A nanobody against Ycf54, replacement by replacement

The starting design is a 118-residue nanobody modelled against Ycf54 from the coralline red algae (Corallinales).

Target sequence: MKRYYFLIATTDFLFFQEPIEEILRERMRHYLSIEKSLDFCLTTNLDFLDTPSLKQIKENIVTPSAAVVSLNPKFIDWLKLRVRYGITGSFTSLSFQQQNSILLVS

Starting nanobody: EVQLQESGGGLVQAGGSLRLSCAASGSISSILYAGWYRQAPGKQREVVAVIFRSGSTFYVDSVKGRFTISRDNAKNTVYLQMNSLKPEDTAVYYCNVLVSGPGYQNEWGKGTLVTVSS

All effects described here derive from predicted structures evaluated at the interface, with nothing measured experimentally. Numbering runs sequentially along each chain, without an antibody scheme.

The binder's CDR2 lies along a target helix. F52 rests against target E21, R25 and L103, R53 and S54 hydrogen-bond to target E21, and F58 covers target M28, R29 and L32. Binder L32, Y33, L98 and Y104 gather around target F15 and F16, while framework Y37 meets target I102. This design is the current lead at the outset, and each variant is built on the lead of the moment.

The first variant combines S56K and N106I. S56 lies against target R25, and N106, in CDR3, only grazes target T44. Following these replacements, the complex shows improved predicted binding, and both are carried forward. K56 forms a salt bridge with target E18, though it sits near the like-charged R25. I106 settles against target T43, T44, L104 and V105, plausibly burying nonpolar surface that asparagine left open. Either change could account for the gain.

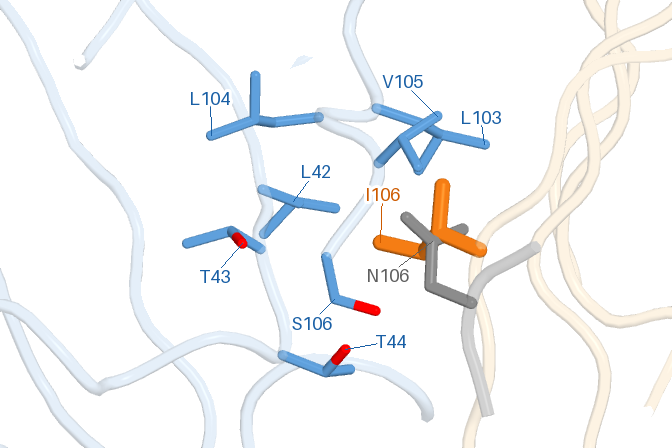
N106I near target T43, T44, L104 and V105, with the old side chain gray, the new one orange and target residues blue. These views use one predicted model apiece and draw its polar contacts as dashes; the text counts only contacts that most of the models share.

Next come K56R and Y104R. K56 pairs with target E18, and the Y104 ring touches target T11, F15 and F16. By the model's reckoning, this variant is a far weaker binder than the current lead. R56 loses the salt bridge but stays near target R25, R104 merely brushes target T44, and binder R53 loses a hydrogen bond to the target F15 backbone. Uncompensated repulsion and lost contact around F15 probably both contribute.

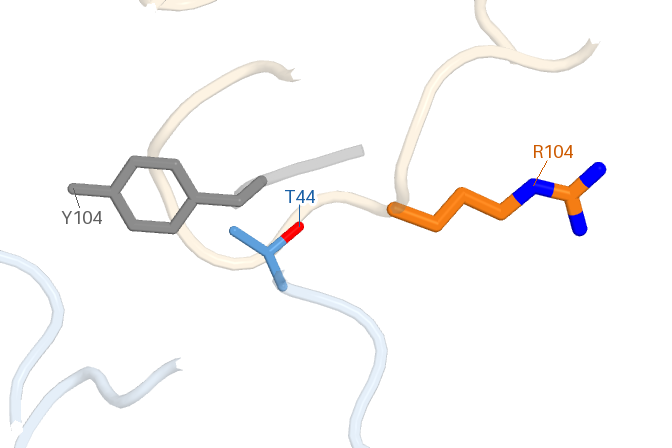
Y104R near target T44, with the old binder laid onto the new pose.

Another variant makes F58Q, L98D and E107D. F58 covers target M28, R29 and L32, L98 touches target F15, and E107 has no steady partner. As a result, much predicted affinity is lost. The model cannot place this binder reliably, so new contacts are unknown. Putting polar or charged groups against nonpolar surface is a likely cost.

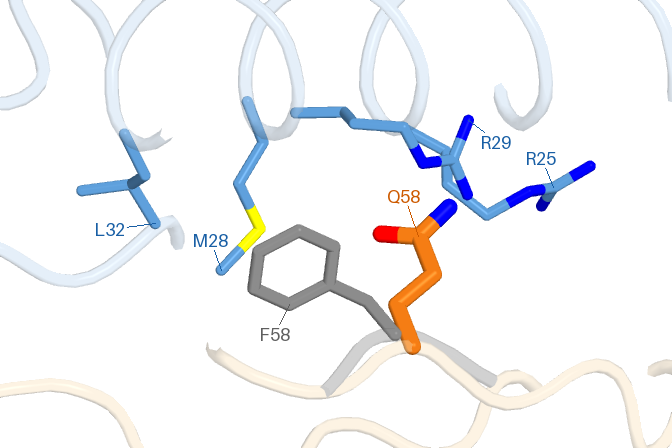
F58Q overlaid on the earlier pose, beside target M28, R29 and L32.

F58V and Y104T shrink two aromatics, one over target M28, R29 and L32, the other over target T11, F15 and F16. The prediction is that they may render the binder more potent, and this variant becomes the current lead. V58 still reaches target M28 and R29, and T104 keeps target F15. The shorter reach does not explain the gain, but neither ring appears essential.

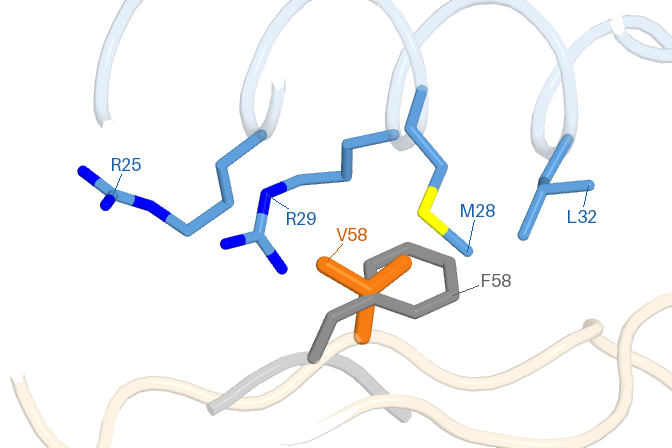
F58V beside target R25, M28, R29 and L32.

Now consider F52Y with S54W. F52 sits among target E21, R25, M28 and L103, and S54 hydrogen-bonds to that same E21. One would expect this variant to bind far more weakly than the current lead. No dependable arrangement emerges. Tryptophan may be too large for the serine's site, and the tyrosine hydroxyl may be hard to accommodate.

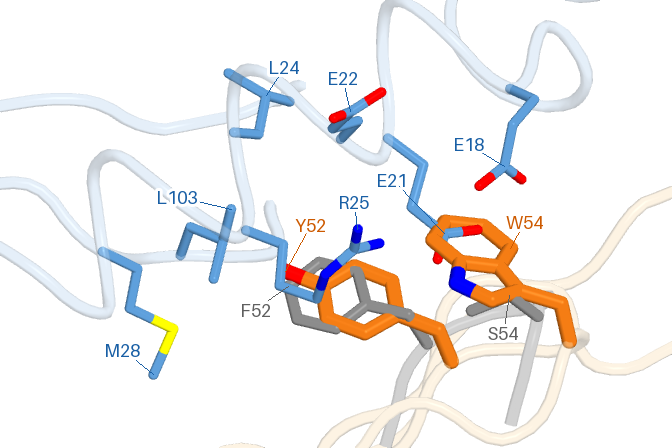
F52Y and S54W overlaid on the earlier pose, near target E21, R25, M28 and L103.

A related variant pairs F52Y with S54T, altering the same contacts around target E21. With these replacements, the modelled hold on the target loosens greatly, and the pose is again uncertain. Since threonine keeps a hydroxyl, suspicion falls on the shared tyrosine, although threonine's extra methyl could also crowd the site.

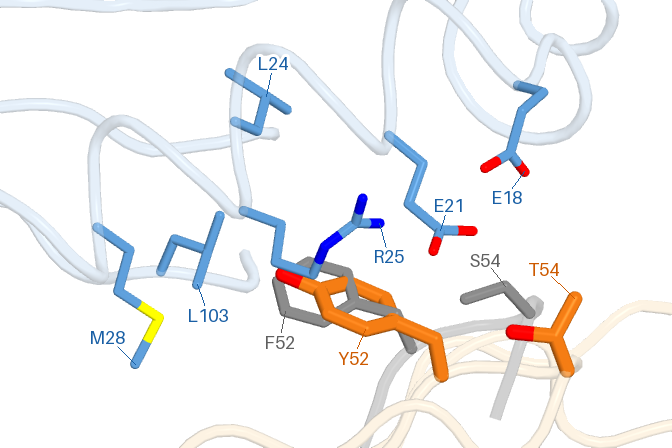
F52Y and S54T overlaid on the earlier pose, near target E21, R25, M28 and L103.

V50S and L98F change a valine touching target M28 and the leucine touching target F15. Following them, the complex shows severely impaired predicted binding, with no trustworthy placement. Serine offers less nonpolar surface, and phenylalanine, though hydrophobic, may be the wrong shape for the leucine's space.

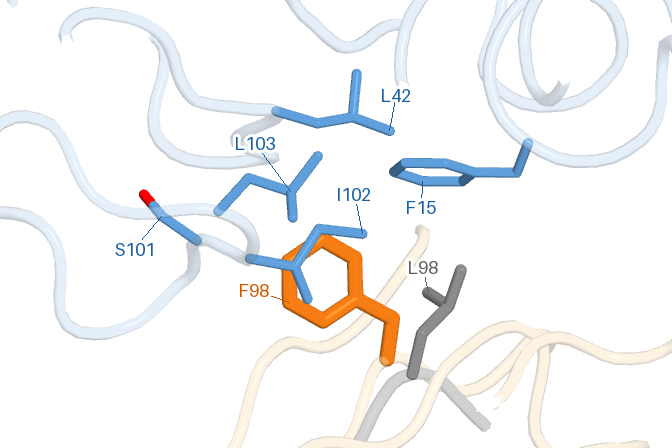
L98F overlaid on the earlier pose, near target F15 and L42.

F52I and T104F replace the ring among target E21, R25, M28 and L103 and the threonine beside target F15. By the model's reckoning, the variant is about as good a binder as the current lead, which stays. I52 trades target M28 and L103 for E22, while F104 spreads over target T11, F15 and F16. Binder R53 lets go of target F16 and gains a salt bridge to target E21, and S54 adds a hydrogen bond to target E22. Gains and losses seem to cancel.

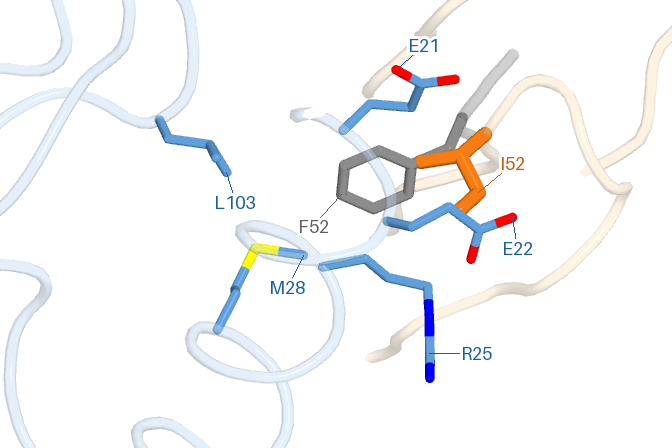
F52I beside target E21, E22 and R25.

The next pair is V58T and L98D, where valine meets target M28 and R29 and leucine meets target F15. As a result, computed affinity falls steeply, and the binder has no well-defined position. Both variants containing L98D behave this way, suggesting a penalty for burying a carboxylate, but both also make position 58 polar.

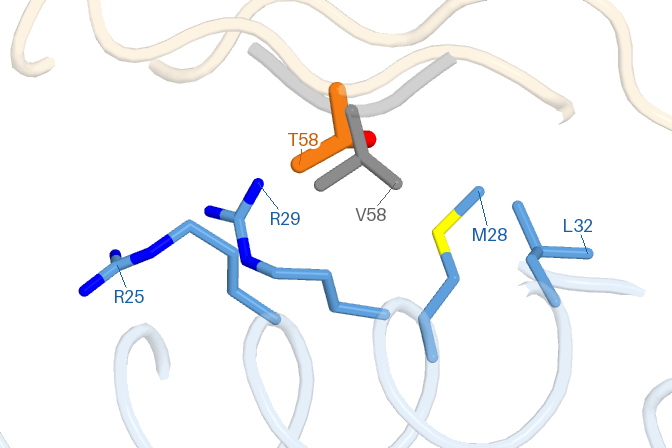
V58T overlaid on the earlier pose, beside target M28 and R29.

V50D and V58I alter two valines that both contact target M28. They may render the binder far less potent, according to the model, which settles on no reliable complex. A charge beside methionine seems a likelier cause than one added carbon at 58, though the two are not separated.

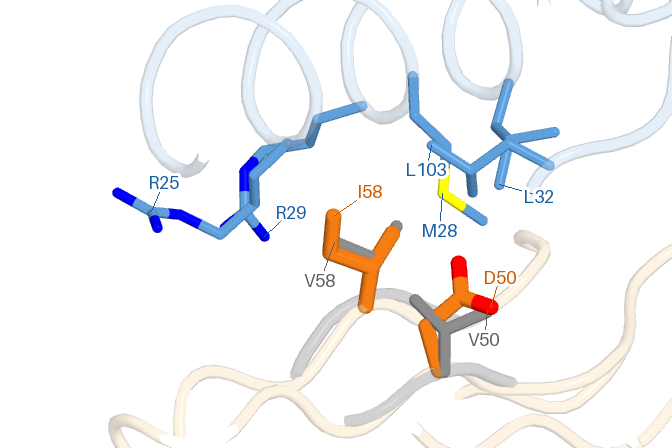
V50D and V58I overlaid on the earlier pose, near target M28, R29 and L32.

I28V and L32I in CDR1 come together with G103R in CDR3. Of these, only binder L32 has a steady partner, target F16. One would expect this variant to bind more tightly, and all three replacements enter the current lead. I32 keeps that contact, V28 and R103 make no steady ones, and binder Y33 gains target L42. A subtle adjustment of the loops is possible, but the contacts offer little explanation.

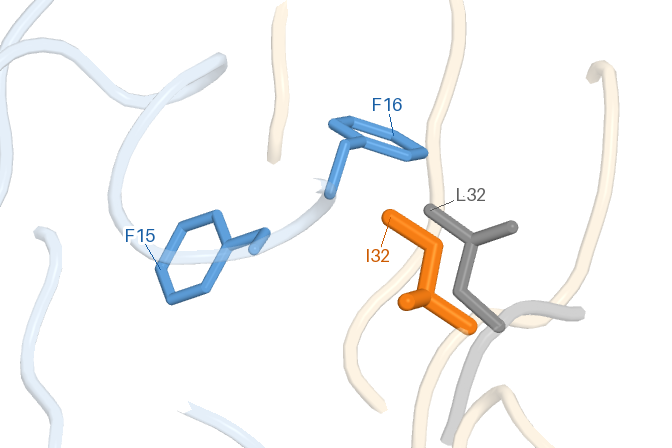
L32I beside target F15 and F16.

K56D, T104Y and I106N reverse a charge and restore two starting residues. K56 lies by target R25, T104 by target F15, and I106 across target T43, T44 and L104 to S106. With these replacements, the predicted hold loosens. D56 forms a salt bridge with target R25 but approaches the negative E21, and Y104 regains target T11 and F16. N106 hydrogen-bonds to the backbone of target V105 and S106, while binder N96 and L98 lose target L104. The new polar bonds apparently fail to repay the lost nonpolar contact.

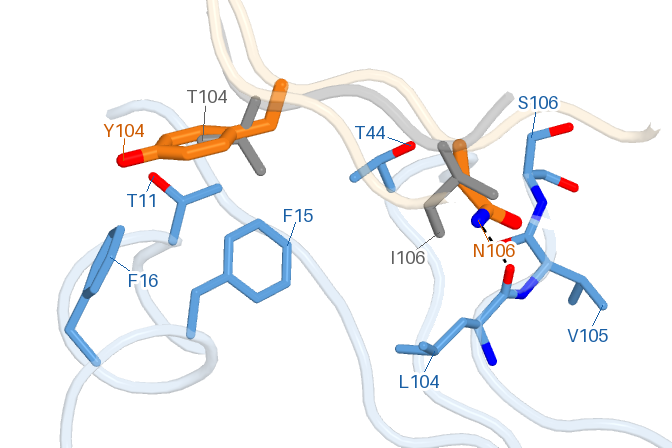
I106N and T104Y near target F15, F16, L104, V105 and S106.

F52M and S54Q change the ring against target E21, R25 and L103 and the serine bonded to E21. Following them, the modelled complex shows impaired binding. M52 keeps the same neighbours, but Q54 bonds to target E18 instead, and binder V47 loses target M28. Giving up the serine's short-range bonds is a plausible cause.

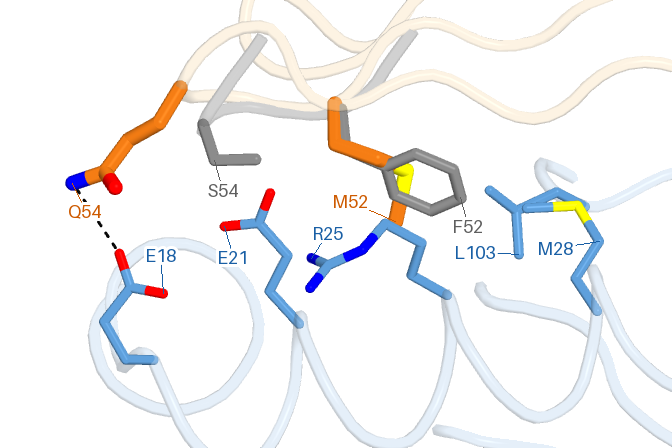
F52M and S54Q near target E18, E21, R25 and L103.

In CDR3, N96F and L98K replace two residues touching target L104, with L98 also against target F15. By the model's reckoning, this is a much weaker binder than the current lead, and its placement is unresolved. Lysine would bring charge into a nonpolar patch, and phenylalanine may overfill position 96.

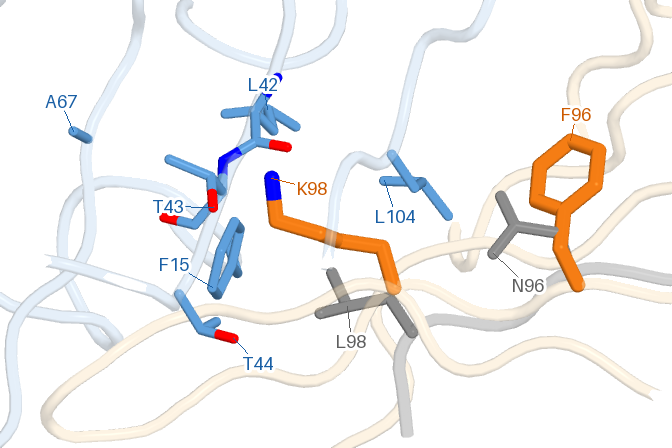
N96F and L98K overlaid on the earlier pose, near target F15, L42 and L104.

Next are R53G, K56G and T104Y. R53 leans on target F16 and hydrogen-bonds to the backbone of F15 and F16, K56 touches target R25, and T104 touches target F15. As a result of the three, predicted affinity is lost. G53 retains only its backbone bond to target E21, and G56 scarcely reaches target R25. Binder Y37 and L98 also lose target I102 and L104, respectively. The wider reach of Y104 seems too little compensation.

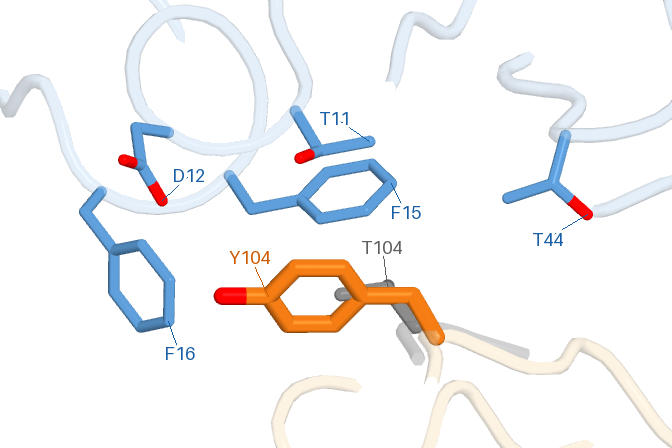
T104Y beside target T11, F15 and F16.

T57L and L98Y change a threonine whose backbone bonds to target R29 and the leucine against target F15 and L104. In the prediction, they may render the binder much less potent. The nanobody shifts, neither new residue holds a steady contact, and binder Y33 and Y37 lose interactions with target L42, L103 and L104. As with L98F, a ring at 98 may not fit.

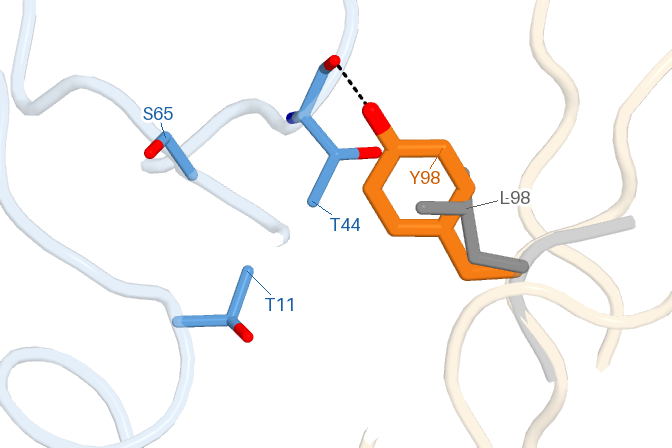
L98Y near target T11, T44 and S65, with the old binder laid onto the new pose.

S54Y and V58L enlarge the serine bonded to target E21 and the valine on target M28, R29 and L32. One would expect this variant to bind more weakly than the current lead. Y54 rests on target E18 without the E21 bonds. L58 adds target R25, yet binder R53 and T57 lose hydrogen bonds to target F15 and R29, respectively. The added bulk may nudge CDR2 out of position.

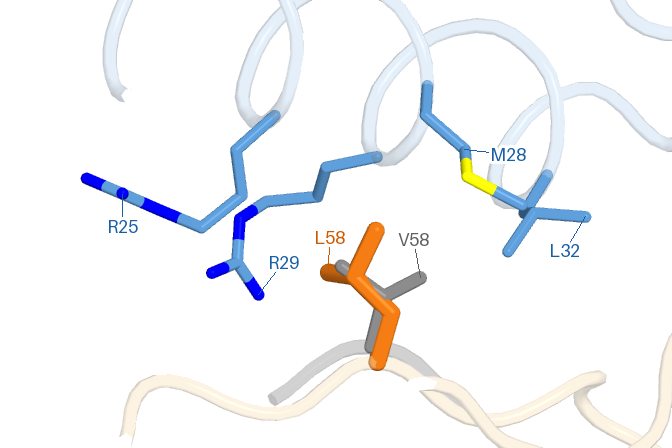
V58L beside target R25, M28, R29 and L32.

S54Y also appears with T57Y and V97F. S54 bonds to target E21, the T57 backbone bonds to target R29, and V97 just brushes target L104. With these replacements, the computed hold loosens sharply. Y57 preserves its backbone bond, but Y54 only skims target E18 and E21, and F97 finds no steady partner. Binder Y33 and Y37 lose target L104 and I102, respectively, so the damage probably extends beyond the missing serine bonds.

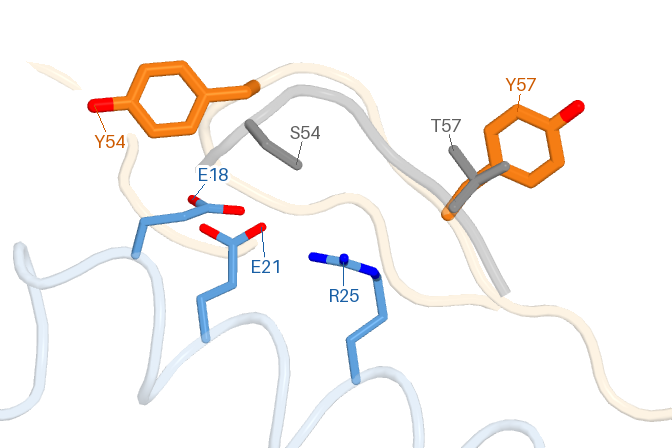
S54Y and T57Y near target E18, E21 and R25.

The best design overall carries I28V, L32I, S56K, F58V, G103R, Y104T and N106I. It is predicted to bind far better than the start, with a confidently modelled interface.

Final nanobody: EVQLQESGGGLVQAGGSLRLSCAASGSVSSIIYAGWYRQAPGKQREVVAVIFRSGKTVYVDSVKGRFTISRDNAKNTVYLQMNSLKPEDTAVYYCNVLVSGPRTQIEWGKGTLVTVSS

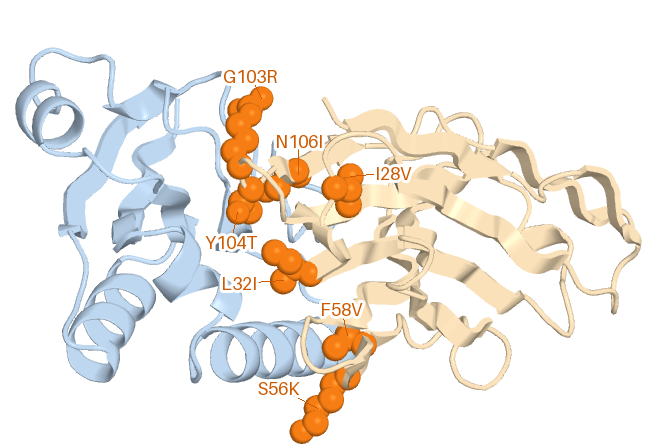
The whole final complex, with the target pale blue, the binder pale orange and side chains that differ from the start as orange spheres.

The predictions favor a binder that covers the target's nonpolar surfaces with moderately sized side chains: leucine at 98 against target F15 and L104, isoleucine at 106 against target T43, T44 and the C-terminal tail, and valines at 50 and 58 over target M28. Binder Y33, Y37 and W108 add aromatic contacts along that tail, and I32 meets target F16. Position 104 needs no ring, as threonine serves there.

In CDR2, they favor a small serine at 54 bonding to target E21, arginine at 53 reaching the target backbone around F15, and a hydrophobic residue at 52, where phenylalanine is retained and isoleucine is tolerated alongside T104F. Lysine stays at 56, although its early salt bridge does not persist.

They disfavor charge or rings at 98, polar residues at 50 and 58, tyrosine at 52 and the larger residues tried at 54. Because every variant combines replacements, these preferences are inferences from recurring patterns, the most consistent being to keep L98 and S54.